The surface this nanobody covers is a patchwork of helix faces, strands and a long loop, rich in aromatic side chains and dotted with charges. It belongs to a PadR family transcriptional regulator from Bacillota, and the sequence used here may be just one domain of that protein.

The target sequence: MNSKYERQLKKGVLEILVLKLLDQQTMYGYQIIQTLKDYSNSMFLLKEGTLYPILYRLEDEGCLTSFWNHSDSKDVPKKFYKITEKGKQTLKELIDLWTVFSLEVSKILEDSKDE

The starting nanobody: QVQLQESGGGLVAAGGSLRLSCAASGNTSDILVQGWYRQAPGKERELVASIHFFGDAYYADSVKGRFTISRDNAKNTVYLAMASLKPEDTAVYYCAALSESDVDDGGSYDNPYAYWGQGTQVTVSS

Computed backbone of the complex, before any changes:
Amino acid sequence: MNSKYERQLKKGVLEILVLKLLDQQTMYGYQIIQTLKDYSNSMFLLKEGTLYPILYRLEDEGCLTSFWNHSDSKDVPKKFYKITEKGKQTLKELIDLWTVFSLEVSKILEDSKDE
Amino acid sequence: QVQLQESGGGLVAAGGSLRLSCAASGNTSDILVQGWYRQAPGKERELVASIHFFGDAYYADSVKGRFTISRDNAKNTVYLAMASLKPEDTAVYYCAALSESDVDDGGSYDNPYAYWGQGTQVTVSS
Repeated sequence: MNSKYERQLKKGVLEILVLKLLDQQTMYGYQIIQTLKDYSNSMFLLKEGTLYPILYRLEDEGCLTSFWNHSDSKDVPKKFYKITEKGKQTLKELIDLWTVFSLEVSKILEDSKDE
Repeated sequence: QVQLQESGGGLVAAGGSLRLSCAASGNTSDILVQGWYRQAPGKERELVASIHFFGDAYYADSVKGRFTISRDNAKNTVYLAMASLKPEDTAVYYCAALSESDVDDGGSYDNPYAYWGQGTQVTVSS
């Protein structure tokens, strides 16, 4: 971990990113972790201890549903998460909010480089 | 680097109850999933129940409603409470675990369990 500041910035967006990934594909926990790592060039290295509280909260809020999928083999049973229609609407609202938020933050942080 | 030890098996009459225990030692903080499997004579080993990160539980249809899997994190012990036992539940019961350090890049849930106990016999008499 590079700093406490990095953790604080990541905290604000993880739920949006998890919803976005599940909007693309129904996934189980490991898939979410690996997909986020791969898409972010390892900026987001989630552990299951960080991910599952997010999944449980989103499911409790009605944004996700879950189901078990188990093959007949020695494989560990997998719990898949699927985004709901409420989840898709929530994701759209969060993306719109993030877009405005990040733009306004950038305006405040911008130096007078033209000078 | 995880060791598993089962206990609590034995002989019980049909309709009775038993509680199996699986004590884990070693690097237990990395355990992702623990499960119970059973193997009756002449049959393949089958999943009975598993407990996942944050306590989510999966049950085979044949035991749903009769068996309960739970975990005591302070003791690093997983339990299988078995109620309403039937002669068909007679088997050797094995505890199993998959840890984070044993997951390859193909997925934590795609790997076979890496650690197994020695097994404990449960015999249900009619």

Nothing here has been tested at the bench: all structures and changes in binding are computed predictions. Residues are numbered sequentially along each chain, not by an antibody scheme.

At the start, the binder's CDR2 lies across the target's Glu48, Tyr52, Tyr56 and Trp68, while CDR3 reaches the target's Tyr28, Tyr30, Val76 and Lys78. Every mutation is in the binder, and each trial is built on and compared with the best design so far, the incumbent.

Trial 1 is Phe54→Leu + Ala57→Thr + Asn111→Ile, and predicted affinity falls. In the starting design, CDR2's Phe54 rests against the target's Tyr52, Pro53 and Tyr56, while the other mutated residues only graze the surface. The variant cannot be placed reliably on the target, so the cause stays open.

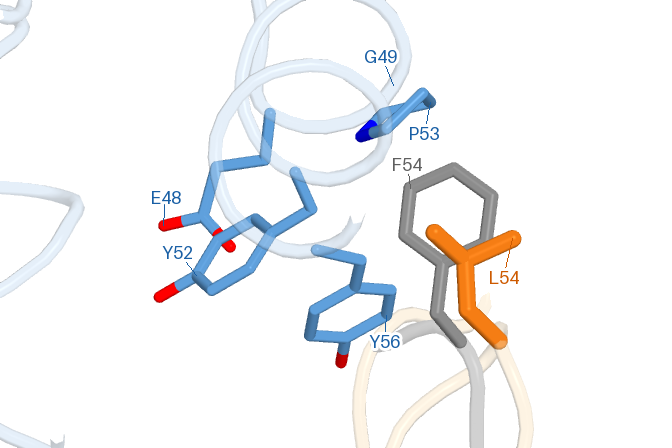
Phe54→Leu near the target's Tyr52, Pro53 and Tyr56, with the old side chain in gray, the new one in orange and target residues in blue. Dashes in these pictures mark polar contacts in a single prediction; a bond that most other predictions lack is treated as absent in the text.

With Phe53→Leu + Ser108→Asp + Asp110→Thr in trial 2, predicted affinity holds about level. The original residues meet the target's Glu48, Tyr30 and Lys78 respectively, the last through a salt bridge that threonine cannot make. The variant's binding geometry is uncertain, and the starting design stays.

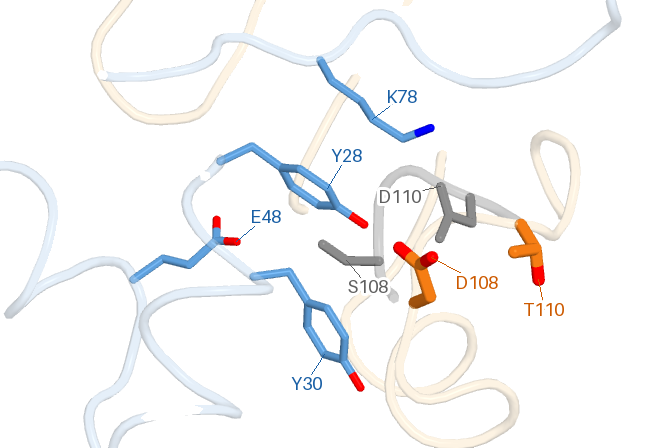
Ser108→Asp and Asp110→Thr, with the variant laid onto the earlier design's pose, near the target's Tyr28, Tyr30 and Lys78.

Trial 3 brings His52→Trp + Phe54→Gln + Asn111→Leu, and predicted affinity rises sharply. The binder's His52 lay against the target's Trp68 and Pro77. The larger tryptophan keeps Trp68, reaches Tyr28 and Val76, and hydrogen-bonds to the backbone of Pro77. Gln54 covers less of the target than phenylalanine did but forms a hydrogen bond to its Tyr52.

In CDR3, Leu111 settles against the target's Tyr28, Val76 and Lys78, with its backbone hydrogen-bonded to Asp75 and Val76, which asparagine had only brushed. A few contacts fade elsewhere. Better burial of the target's loop plausibly contributes, though no single mutation can take the credit. All three pass into the new incumbent.

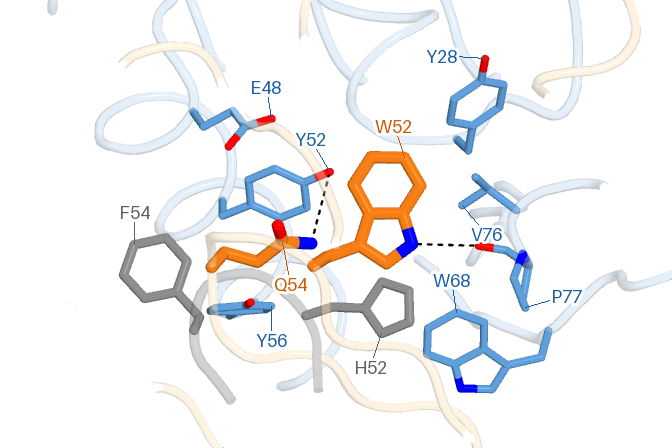
His52→Trp and Phe54→Gln among the target's Tyr28, Tyr52, Trp68, Val76 and Pro77.

Ser50→Thr, in trial 4, leaves predicted affinity essentially unchanged. Either side chain sits against the target's Pro77 from CDR2, and the binder's Tyr109 picks up a contact with the target's Phe80. The extra methyl group seems to fit without helping, so serine stays.

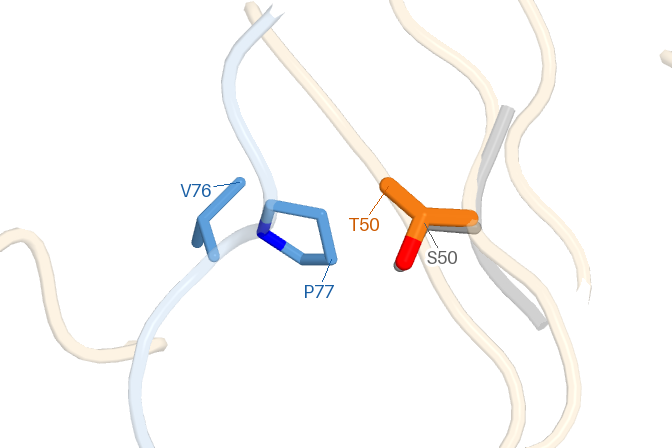
Ser50→Thr beside the target's Val76 and Pro77.

Trial 5 combines Glu100→Met + Leu111→Ile in CDR3, and predicted affinity falls steeply. Glu100 had leaned on the target's Tyr30, and Leu111 on its Tyr28, Val76 and Lys78. Isoleucine branches closer to the backbone and might disturb the pairing with Val76. Without a dependable model of this complex, though, methionine remains a suspect too.

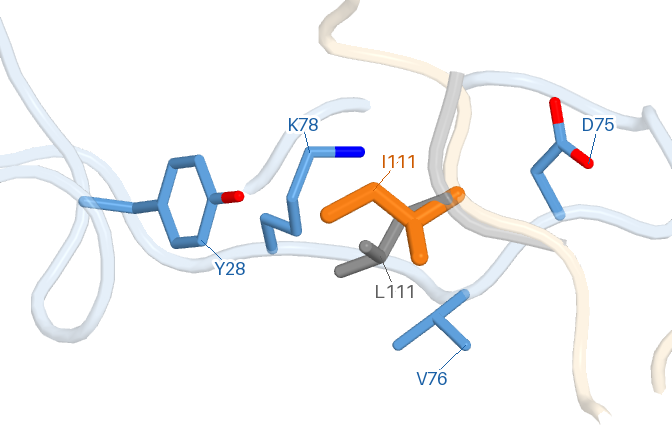
Leu111→Ile with the target's Tyr28, Asp75, Val76 and Lys78.

For trial 6, Asp56→Asn + Gly107→Gln + Tyr113→Leu, predicted affinity again falls a long way. In the incumbent, Asp56 forms a salt bridge with the target's Lys79, Gly107's backbone hydrogen-bonds to its Tyr28, and Tyr113 covers its Val76. The variant gives up a charge, a flexible glycine and an aromatic ring at once, and no trustworthy pose shows which matters.

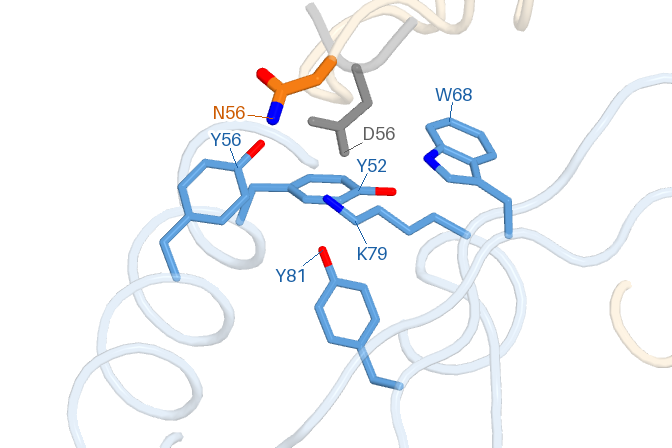
Asp56→Asn near the target's Tyr56, Trp68 and Lys79.

Trial 7 tests Phe53→Arg alone, and predicted affinity rises. This CDR2 phenylalanine had been making only glancing contact with the target's Glu48. Arginine lies along that glutamate and forms a salt bridge with it, so complementary charge is the likely reason. Arg53 joins the incumbent.

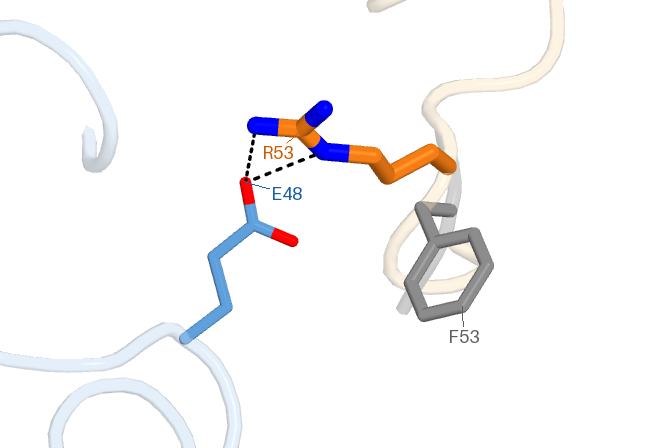
Phe53→Arg beside the target's Glu48.

Gln54→Phe + Tyr58→Phe + Gly106→Asn make up trial 8, in which predicted affinity falls. Phe54 spreads over the target's Glu48, Gly49 and Tyr52 but cannot keep glutamine's hydrogen bond. Phe58 stays on the target's Trp68 and Pro77 and adds His70, while Asn106 finds no lasting partner. The binder's Trp52 also slips off Trp68, and Leu111 loses its bond to Asp75. The cost could be shared.

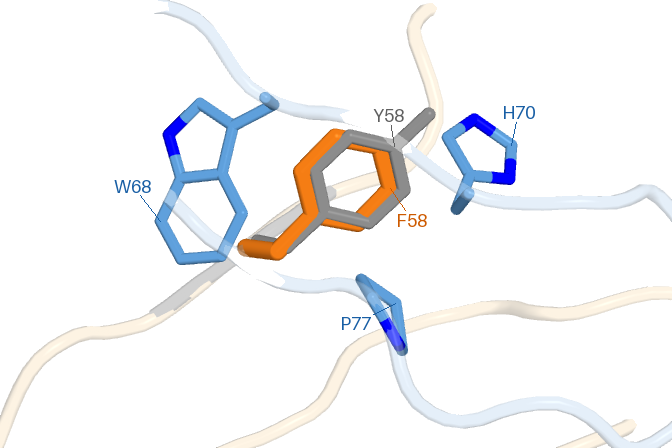
Tyr58→Phe with the target's Trp68, His70 and Pro77.

Under Arg53→Asp + Gln54→Ala, trial 9, predicted affinity falls heavily. Aspartate replaces the salt bridge with a negative charge close to the target's equally negative Glu48. Ala54 gains a backbone hydrogen bond to Glu48 but loses the one to the target's Tyr52. Repulsion fits the lesson of trial 7, although alanine may contribute.

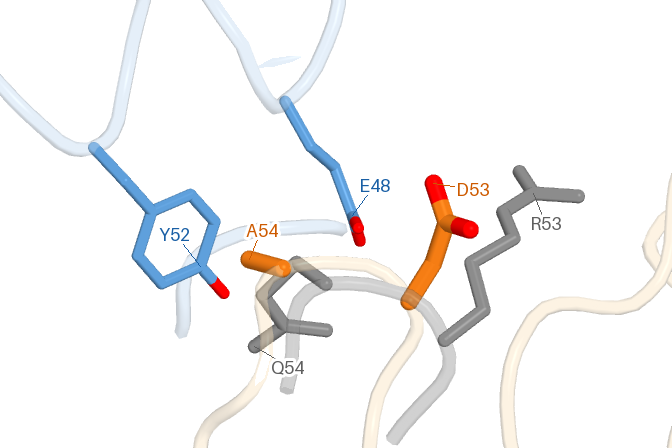
Gln54→Ala and Arg53→Asp next to the target's Glu48 and Tyr52.

Trial 10 is Glu100→Ile + Ser108→Val + Tyr113→Leu, and the fall in predicted affinity is large. Isoleucine cannot supply Glu100's hydrogen bond to the target's Tyr30, and leucine removes the ring resting on its Val76. Ser108 had only skimmed the target's Gln31. The model offers no firm placement for this variant, so these losses are only candidate explanations.

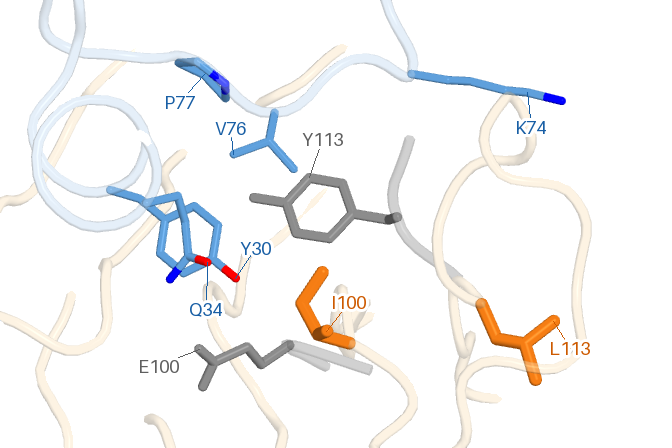
Glu100→Ile and Tyr113→Leu, with the variant laid onto the earlier design's pose, near the target's Tyr30 and Val76.

In trial 11, Pro112→Thr + Ala114→Pro, predicted affinity rises. Position 112 only brushes the target's loop before and after, and position 114 has no persistent contact. Elsewhere, the binder's Ser50 leaves Pro77, and the hydrogen bonds from Glu100 to Tyr30 and from Leu111 to Asp75 disappear. The contacts do not explain the gain, though relocating a proline may favor a better CDR3 shape. Both mutations are carried forward.

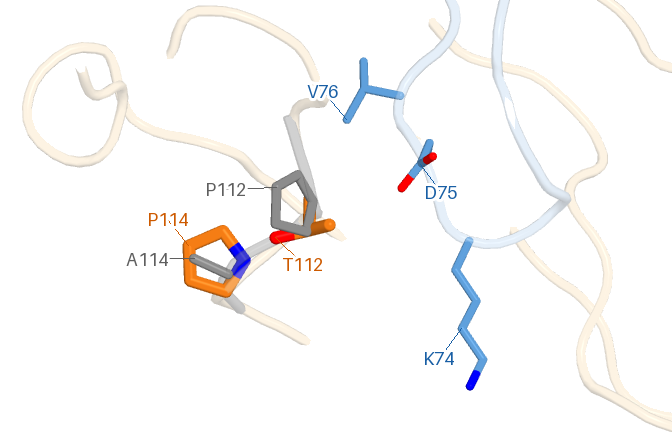
Pro112→Thr and Ala114→Pro near the target's Lys74, Asp75 and Val76.

Trial 12 pairs Gln54→Phe + Asp110→Thr, and predicted affinity falls. Phenylalanine again trades the hydrogen bond to the target's Tyr52 for broader contact. Threonine removes a negative charge near the target's Asp75 but gives up a hydrogen bond to its Ser71. The bonds lost in trial 11 return, while Gly107's bond to the target's Tyr28 goes.

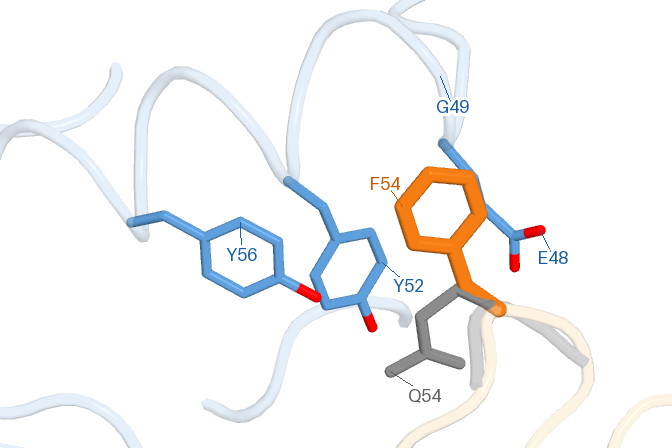
Gln54→Phe with the target's Glu48, Gly49, Tyr52 and Tyr56.

Predicted affinity hardly moves with Ser108→Thr + Asp110→Thr in trial 13, and the incumbent stands. Position 108 loses its faint touch on the target's Gln31. Thr110 makes the same exchange as before, perhaps balancing relief from repulsion against the lost bond. Its apparent harmlessness here points to Phe54 as the likelier problem in trial 12.

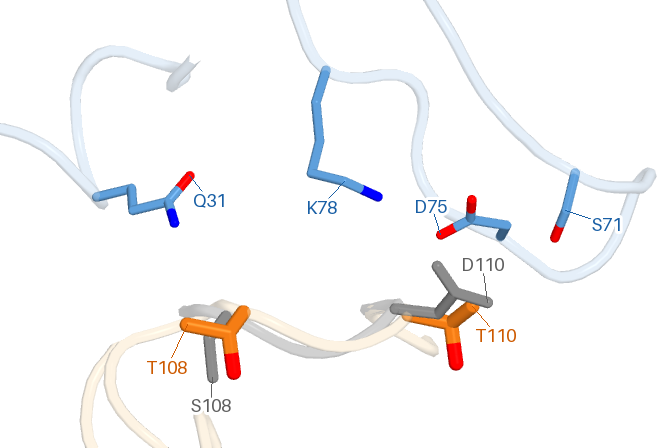
Asp110→Thr and Ser108→Thr near the target's Gln31, Ser71, Asp75 and Lys78.

Trial 14 introduces Tyr58→Gln + Val103→Ile + Leu111→Glu, and predicted affinity falls sharply. Gln58 keeps the target's Trp68 but loses Pro77 and a hydrogen bond to His70. Ile103 touches the target's Tyr30 as valine did. Glu111 retains the backbone pairing with Val76 but none of leucine's side-chain packing. Stripping nonpolar cover from both places probably outweighs the contacts gained by the binder's Tyr37 and Ser50.

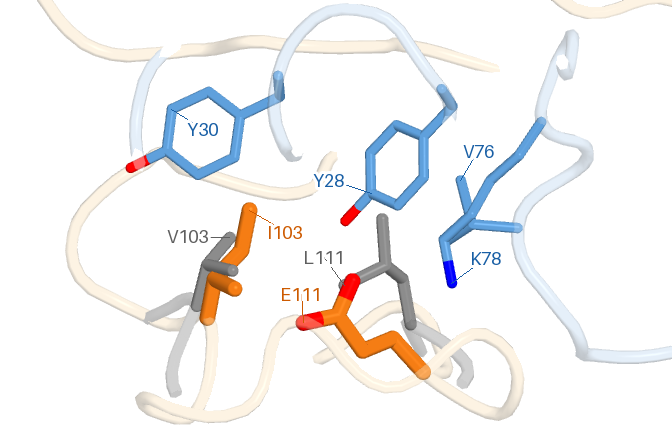
Leu111→Glu and Val103→Ile with the target's Tyr28, Tyr30, Val76 and Lys78.

After Ala57→Ile + Ser108→Lys, trial 15, predicted affinity is much the same. Old and new residues alike just graze the target, at Trp68 and Gln31 respectively. Both positions seem peripheral enough to accept larger side chains without using them, and neither mutation is kept.

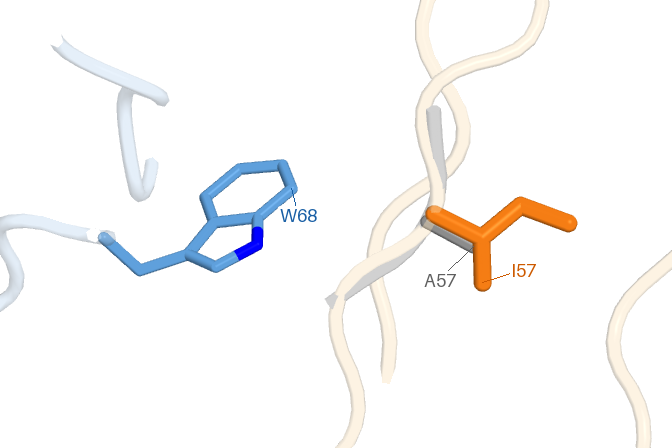
Ala57→Ile beside the target's Trp68.

Trial 16 shortens a side chain with Gln54→Asn, and predicted affinity stays about even. Asparagine still touches the target's Tyr52 but hydrogen-bonds to its Tyr56 instead, while the binder's Asp56 loses its own bond to that tyrosine. Either amide appears to suit this spot, and glutamine remains.

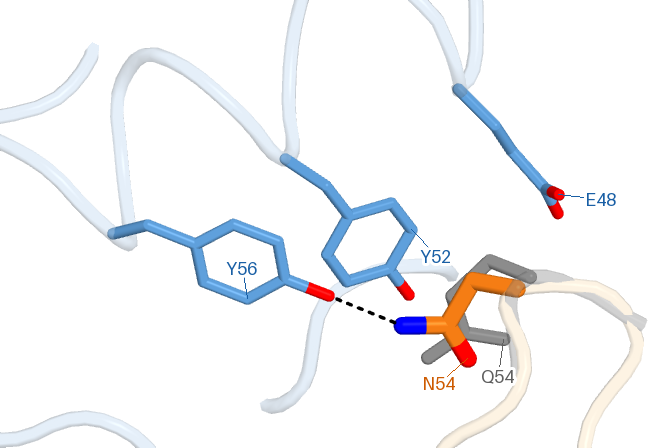
Gln54→Asn near the target's Glu48, Tyr52 and Tyr56.

Tyr113→Val is trial 17, and predicted affinity falls far below the incumbent's. Tyrosine lay against the target's Val76, whereas the short valine scarcely reaches it or Lys74. New contacts from the binder's Tyr37 and Tyr109 do not compensate. This isolated mutation suggests that the ring matters, and that Tyr113→Leu may have contributed to the losses in trials 6 and 10.

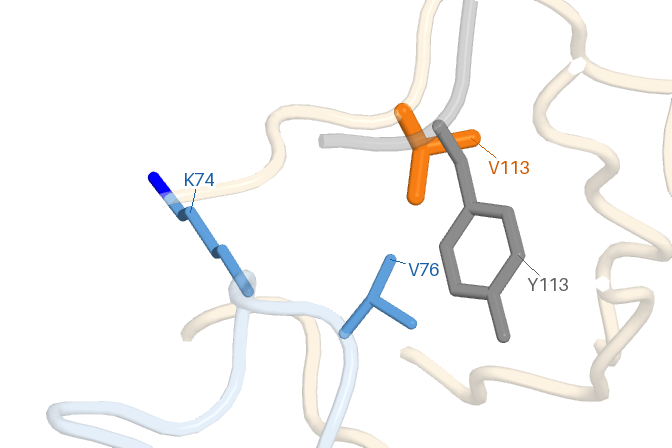
Tyr113→Val beside the target's Lys74 and Val76.

With Arg53→Gln + Gly106→Leu in trial 18, predicted affinity falls. Glutamine still meets the target's Glu48, but through a neutral hydrogen bond in place of a salt bridge. Leu106 only skims the target's Gln34, and the backbone bond to its Tyr28 shifts from Gly107 to Ser108. Either the missing charge or a reshaped CDR3 could be responsible.

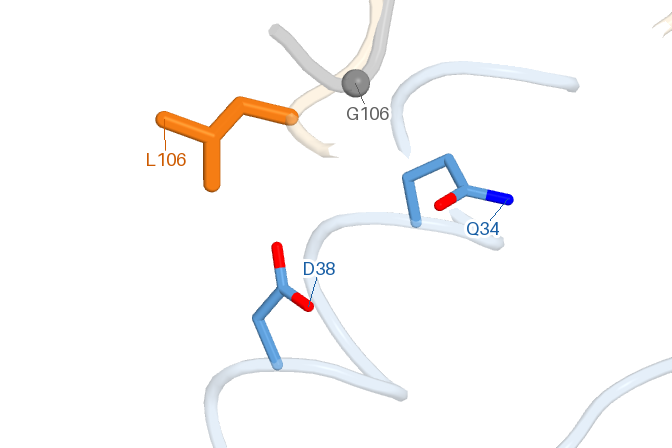
Gly106→Leu near the target's Gln34 and Asp38.

The best design overall is the one from trial 11, carrying His52→Trp + Phe53→Arg + Phe54→Gln + Asn111→Leu + Pro112→Thr + Ala114→Pro. Its interface is modelled with confidence, and its predicted affinity is far above the starting design's.

The final sequence: QVQLQESGGGLVAAGGSLRLSCAASGNTSDILVQGWYRQAPGKERELVASIWRQGDAYYADSVKGRFTISRDNAKNTVYLAMASLKPEDTAVYYCAALSESDVDDGGSYDLTYPYWGQGTQVTVSS

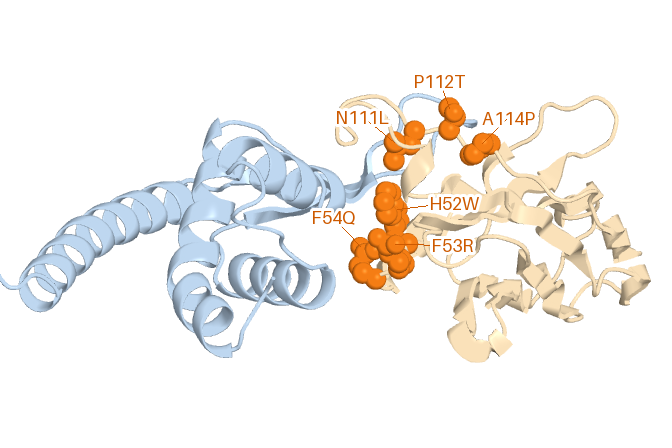
The whole final complex, with the target in pale blue, the binder in pale orange and side chains that differ from the start as orange spheres.

For this target, the predictions favor large nonpolar side chains around its Val76 and Pro77 and the nearby Tyr28 and Trp68. The binder supplies them with Trp52, Tyr58, Leu111 and Tyr113, backed by hydrogen bonds to the loop's backbone. Tyr113 has the most direct support, since the others changed only in combination. On the helical side, the models prefer a positive charge at binder position 53, facing the target's Glu48, and an amide at position 54, beside its Tyr52 and Tyr56. Thr112 with Pro114 is favored as a pair, for reasons the contacts leave open.

The predictions argue against a smaller aliphatic residue at binder position 113. More tentatively, they disfavor an acid at 53, a return to phenylalanine at 54, glutamine at 58, and isoleucine or glutamate at 111. Glu100 and the glycines at 106 and 107 are worth preserving, as every variant replacing one lost predicted affinity, albeit alongside other mutations. Positions 50, 57, 108 and 110 can take some substitutions, but show no predicted gain from those tried.